The starting design was a 66-residue, three-helix minibinder modelled against a glycerophosphodiester phosphodiesterase from Cyclobacteriaceae, or possibly one domain of it. Every structure and binding outcome here is a prediction, with no experimental measurement behind it.

Target sequence: MKHFLFFAAFSCFLALSGFCQQDFRIHSHNDYLRKAPFWEAFEAGAASIEVDVILQENGLMVAHEKESIQPELTLKSIYLEPISEAKKQGKIVAFGFHLLIDCKTEAYATLDQVVKDASEFEEMLFSSQNPKGLKLIISGNRPKVEDYGKYPEWVFFDYQSMELTSDLPWEKIGMVSLSFSRFSTWKGSGGLPEEDRKKLEDFIALVHSFHKPVRFWASPDGETAWKTFNEMGVDYINTDQPGNARKFFMDL

Starting design: SPTPEEQAEMDKMRAQMEDAYNPNLRPVFTRSELNAFLNAKDMDEMEEIFLKMLAKLLKYLAKKAQ

Predicted starting complex, target first:
Amino acid sequence: MKHFLFFAAFSCFLALSGFCQQDFRIHSHNDYLRKAPFWEAFEAGAASIEVDVILQENGLMVAHEKESIQPELTLKSIYLEPISEAKKQGKIVAFGFHLLIDCKTEAYATLDQVVKDASEFEEMLFSSQNPKGLKLIISGNRPKVEDYGKYPEWVFFDYQSMELTSDLPWEKIGMVSLSFSRFSTWKGSGGLPEEDRKKLEDFIALVHSFHKPVRFWASPDGETAWKTFNEMGVDYINTDQPGNARKFFMDL
Amino acid sequence: SPTPEEQAEMDKMRAQMEDAYNPNLRPVFTRSELNAFLNAKDMDEMEEIFLKMLAKLLKYLAKKAQ
Repeated sequence: MKHFLFFAAFSCFLALSGFCQQDFRIHSHNDYLRKAPFWEAFEAGAASIEVDVILQENGLMVAHEKESIQPELTLKSIYLEPISEAKKQGKIVAFGFHLLIDCKTEAYATLDQVVKDASEFEEMLFSSQNPKGLKLIISGNRPKVEDYGKYPEWVFFDYQSMELTSDLPWEKIGMVSLSFSRFSTWKGSGGLPEEDRKKLEDFIALVHSFHKPVRFWASPDGETAWKTFNEMGVDYINTDQPGNARKFFMDL
Repeated sequence: SPTPEEQAEMDKMRAQMEDAYNPNLRPVFTRSELNAFLNAKDMDEMEEIFLKMLAKLLKYLAKKAQ
């Protein structure tokens, strides 16, 4: 038909995409602190977008700590509603990211409220009937591991222990993350010490043997560190500067 | 305005582009560039956006080959 050349070129484009060497995923740490919450990270192509929540009587407040709560800044108002509206408007067709929700208050009560708020947006959330839907990964204060299975299909967990065993509820675990300080005191200047690199690489390989992604938090946040972590196979590059990390990786 | 056949083909290309984006094309294109392709209203608009993306991909690959 009149689009035959388009279809042929498109097939070639897909084949050429296989020669793009660098696979990197950006984790926008404390994303609500960006100049344009959600949008800056989304435009940078972040694969993981992090928001801190504090349960209050009147809802889930977005803040790092109780003293910085602004009542109008809620999980719904800053993330769920804008994402839902953008999806309806066609500004988001493929998510390509999950929300990581760091619960700062008591695990069960906070997560129950997260589920309640997010249920209002269930049409955009992951399920067996919506396999490309948005996933939520619960971090911070989490319920007991044996309770992970009690939550909706779109709720996953950030597992934060060095003890990885085959009997964990891996289908409910969306990532494994740990503090970088458990492995190294490196600040991102010069080379990562070889002893520390070995410890990190061994742990990354262990997490990957369970077919899960790994992230390190409280890590150096600069170009040398980003490059180093990516080369070692860290799946999510933890950063407060998603746009700069994107630009750095595109320029390599 | 797309025919049912054109709509089906556009949906197939959208799925293929989404699969290629993560992880292969993420280094090359912003989310906005991807979404412009995914949200094209008809085949002619989709082709126009695609040709810009193709040019950018070829430039990226040429740079990486040096």

The binder gathered M13, M17, L25, F29, F37 and F50 around the target's hydrophobic N-terminal helix, which presented F6, F7, F10 and F13. In a more polar region, binder E18, D19 and R31 reached the target's K91–G96 loop and nearby K132.

## Mutant 1

L25V, M53E and K64Y came out far behind the starting design in the prediction. Binder L25 had touched target F13 and S17, M53 had touched F13, and K64 had no lasting partner. The mutant could not be placed reliably, but a shorter side chain and a new charge beside an aromatic ring were plausible liabilities.

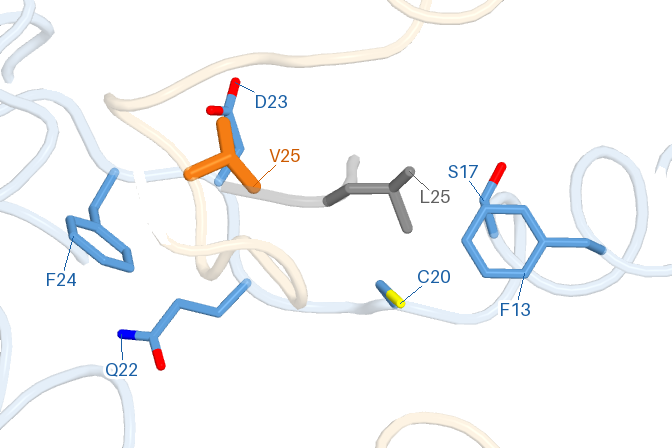
L25V, overlaid on the earlier pose, with the old side chain gray, the new one orange, and target F13, S17, C20, Q22, D23 and F24 blue. Here and below, any dashes link polar atoms that lie close in one sampled model; some don't hold up in repeat predictions, and the text doesn't count them.

## Mutant 2

D19E, P23R and M43F were predicted to boost binding and were kept. Binder position 19 lost its salt bridge to target K132, and position 23 left target D23. The new F43 lay against target H3 and F6, where methionine had also reached F7. Aromatic packing may have outweighed these losses, though this mutant alone could not assign credit.

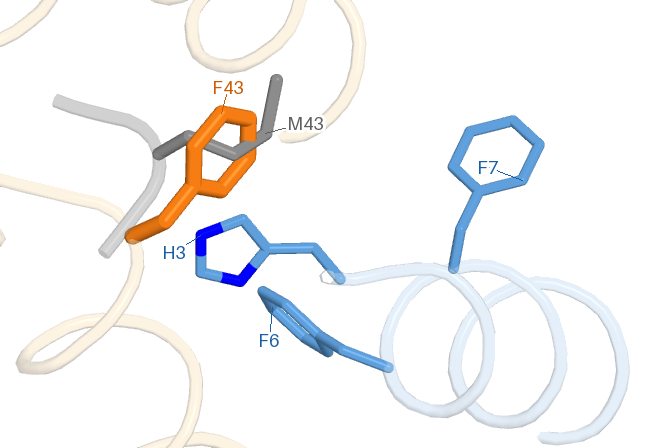
M43F beside target H3, F6 and F7.

## Mutant 3

With E9M and A15E, the design came out far ahead in the prediction, and both edits were carried forward. Binder M9 settled against target F7, which glutamate had only grazed, while E15 brushed target V93 and K132. Binder E19 gained a salt bridge to K132, and N22 a hydrogen bond to the target A94 backbone. Both a nonpolar partner for the ring and extra negative charge near the lysine may have helped.

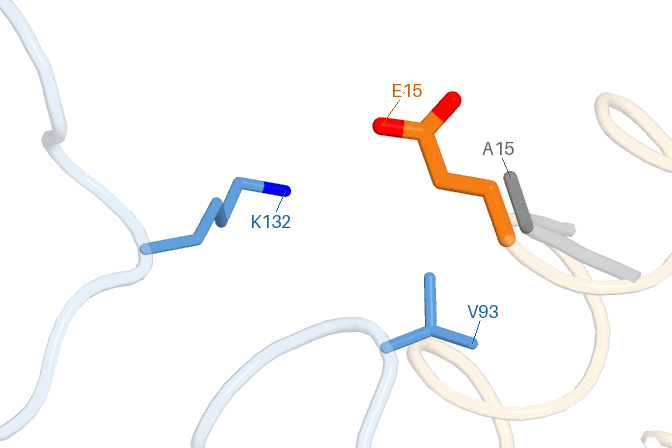
A15E with target V93 and K132.

## Mutant 4

P27I and R31F were predicted to diminish binding relative to the best design so far. Binder I27 reached more target residues, including F24 and M250. F31 stayed against target F42 but lacked arginine's hydrogen bond to the K91 backbone, and binder E18 lost its bonds to the same loop. Added nonpolar contact apparently did not repay those polar losses.

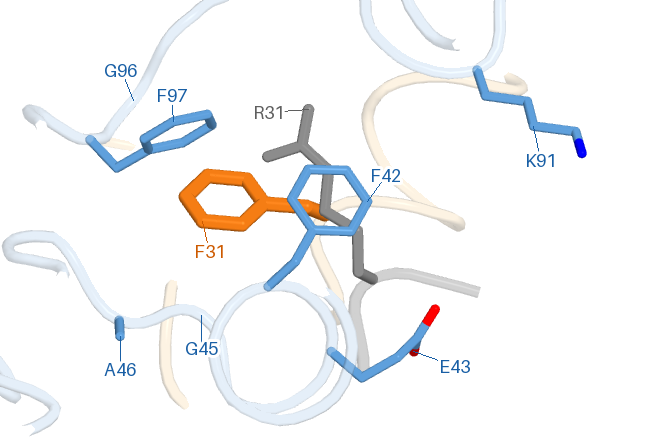
R31F among target F42, E43, G45, K91, G96 and F97.

## Mutant 5

The prediction put E6K, Q7K and K59E ahead, making this the best design so far. None of these positions held a lasting target contact before or after, so the contacts did not explain the gain.

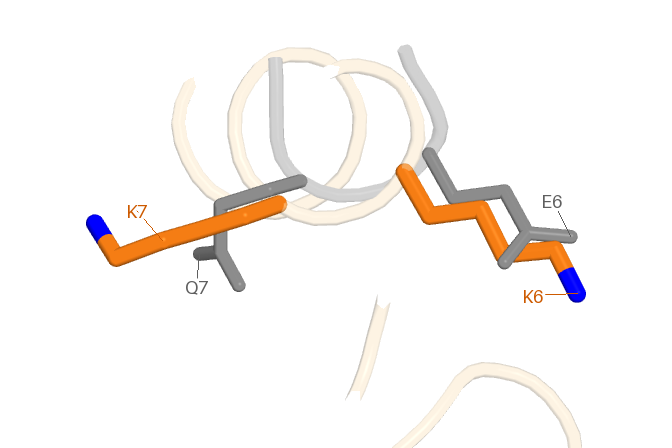
E6K and Q7K, with no target residue near enough to draw.

## Mutant 6

R31F and F50Y were predicted to diminish binding sharply. Binder Y50 kept the old ring's target neighbours and added a hydrogen bond to the A9 backbone. F31 again gave up the bond to target K91, and binder E18 again lost its loop bonds. The repetition cast suspicion on R31F, although burying a hydroxyl may also have been costly.

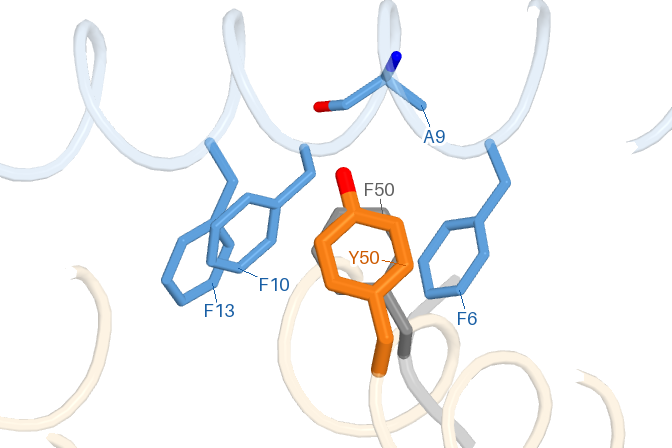
F50Y against target F6, A9, F10 and F13.

## Mutant 7

M9E, E15K and P27G fell far behind in the prediction. Binder position 9 still met target F7, but now with a charged side chain. K15 lost glutamate's contacts with target V93 and K132, perhaps through repulsion between the lysines, and G27 lost proline's contact with target F24.

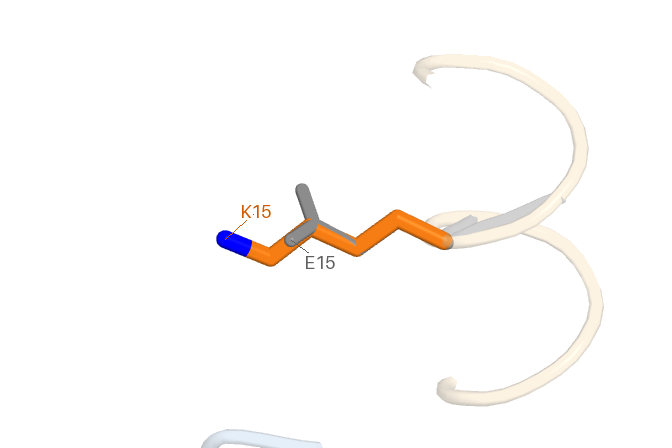
E15K, with the old binder overlaid on the new pose and no target residue near enough to draw.

## Mutant 8

Together, E18N, N22G and N39A were predicted to diminish binding greatly. Binder E18 had hydrogen-bonded to the backbone of target V93 and A94, and N22 to that of A94. Their replacements made only glancing contacts, as position 39 did both before and after. Asparagine was probably too short at 18, and glycine had no side chain to offer at 22.

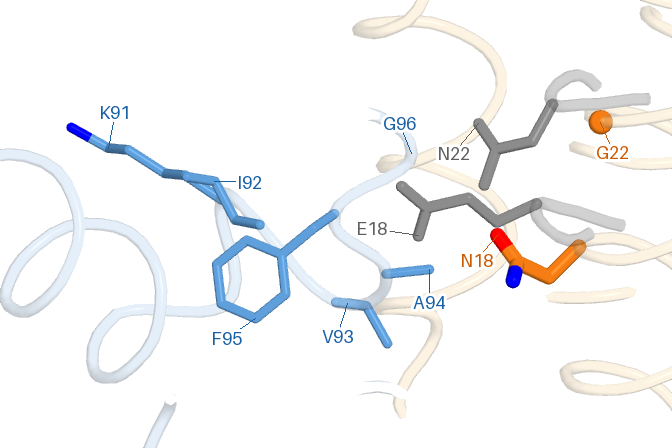
E18N and N22G along the target loop from K91 to G96.

## Mutant 9

E18V, T30Y and L61G came out behind in the prediction. Binder V18 still touched target A94, but its side chain could not form hydrogen bonds, and G61 lost leucine's contacts with target L16 and F19. A new hydrogen bond from binder Y30 to target R246 seemingly could not compensate.

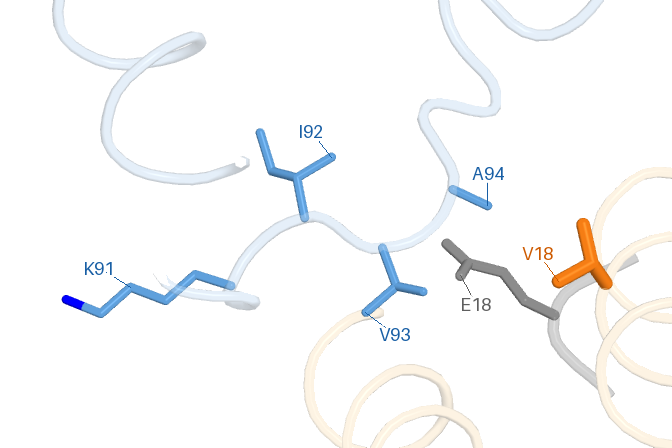
E18V beside target K91, I92, V93 and A94.

## Mutant 10

F37I, D44Y and E47R left the design far behind in the prediction. Binder I37 no longer reached target F10, Y44 lost a faint contact with target H3, and R47 lay against target F6 as glutamate had. Losing the ring at 37 was one plausible cause, and removing two negative charges was another.

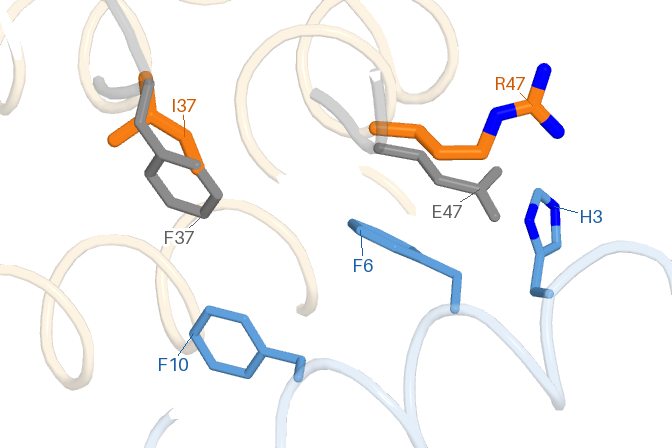
E47R and F37I with target H3, F6 and F10.

## Mutant 11

For E15K, P27G and F43L, binding was predicted to diminish steeply. Binder K15 only skimmed target V93 and K132, G27 only skimmed F24 and M250, and L43 lost target F6. Each edit thinned a contact, so none could be blamed alone.

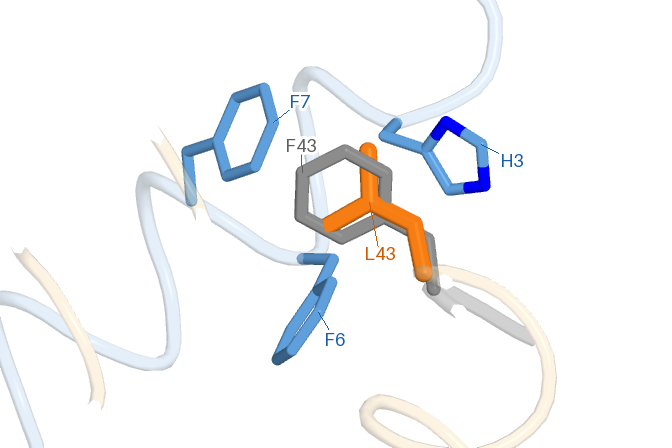
F43L beside target H3, F6 and F7.

## Mutant 12

E18K and N35E came out far behind in the prediction. Binder K18 lost the hydrogen bonds to target V93 and A94, E35 left target K91, and binder E19 and N22 lost their polar links too. Lysine's side chain cannot accept hydrogen bonds as a carboxylate does, which may have loosened the whole patch.

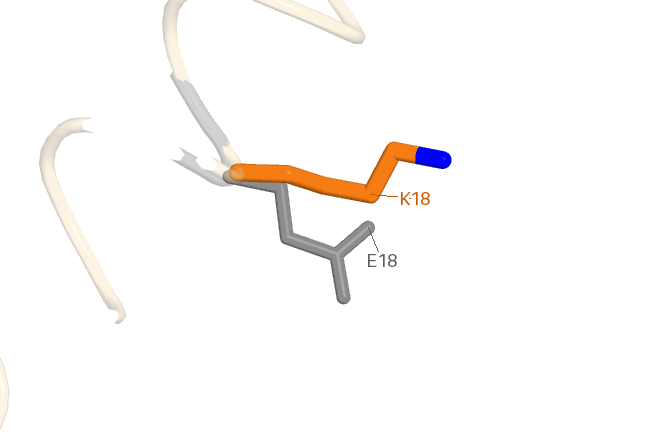
E18K, with the old binder overlaid on the new pose and no target residue within drawing range.

## Mutant 13

The prediction placed N22S, L25E and R31V far behind. Binder S22 and V31 lacked the earlier hydrogen bonds to the target loop, and E25 left target F13 and S17. The binder also shifted, taking M9 and Q16 off their partners on the target helix. A charge beside F13 and shorter side chains at the loop could both have contributed.

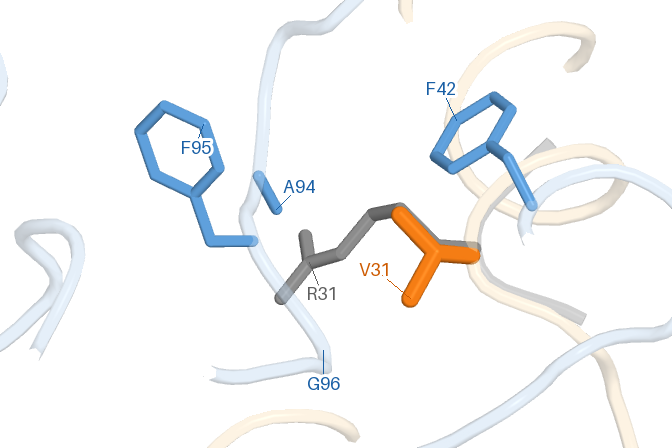
R31V near target F42, A94, F95 and G96, with the old binder overlaid on the new pose.

## Mutant 14

F29H and F43M were predicted to diminish binding heavily. Both positions kept their target partners, F13 and R246 for 29 and H3, F6 and F7 for 43, so local contacts explained little. Binder E18 did lose its loop bonds, and phenylalanine may suit these aromatic neighbours better than polar histidine or flexible methionine.

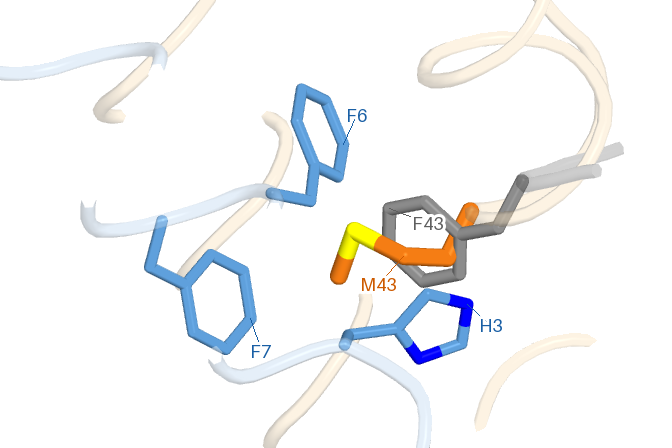
F43M with target H3, F6 and F7.

## Mutant 15

With M53Q, L57I and L58K, the design fell far behind in the prediction. Binder Q53 lost a light contact with target F13, I57 lost target L16, and K58 came against F13. The binder moved, and its M17 left that ring. More polar side chains on helix 3 may have disturbed its fit to the hydrophobic target helix.

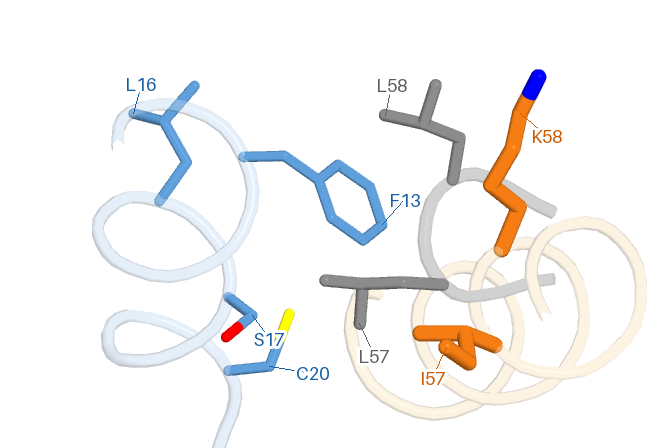
L57I and L58K near target F13, L16, S17 and C20.

## Mutant 16

R14I, Q16S and L25D were predicted to diminish binding by a wide margin. Binder I14 lost a faint contact with target V93, and S16 scarcely reached target F10 and L14. In a shifted pose, binder D25 traded target F13 and S17 for a salt bridge to target R25. Every mutant replacing L25 had fared badly, suggesting that both leucine's reach and its nonpolar character mattered, though it was never edited alone.

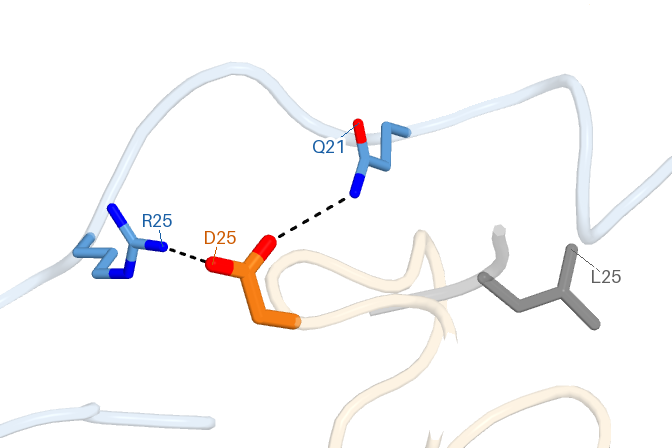
L25D near target Q21 and R25, with the old binder overlaid on the new pose.

## The overall design and its lessons

Mutant 5 was the overall best, carrying E6K, Q7K, E9M, A15E, D19E, P23R, M43F and K59E. It came out far ahead of the start in the prediction, with a confidently modelled interface.

Final design: SPTPEKKAMMDKMREQMEEAYNRNLRPVFTRSELNAFLNAKDFDEMEEIFLKMLAKLLEYLAKKAQ

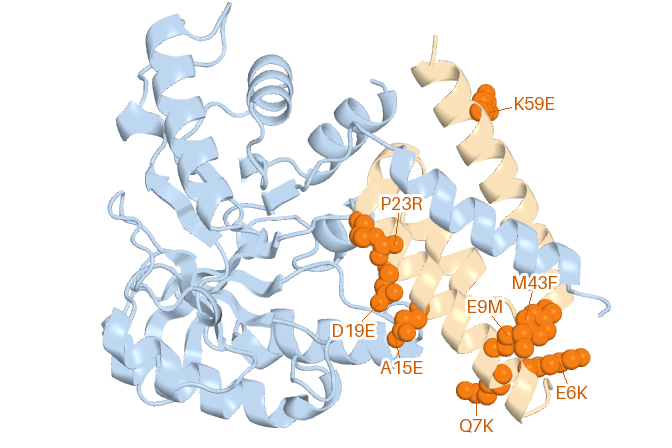
The final complex, with the target pale blue, the binder pale orange and the side chains changed from the start as orange spheres.

Along the target's N-terminal helix, the predictions favored large nonpolar binder side chains: methionine at 9, 13 and 17, phenylalanine at 29, 37, 43 and 50, and leucine at 25, 57 and 61. At the target's K91–G96 loop they favored side chains able to hydrogen-bond to backbone, namely binder E18, N22 and R31, with acidic E15 and E19 beside target K132 and P27 against target F24.

Because the edits came in groups, these preferences remain inferences. The predictions argued against shrinking the binder's hydrophobic face or making it more polar, placing lysine at 15 or 18, and trading hydrogen bonds to the loop for nonpolar bulk.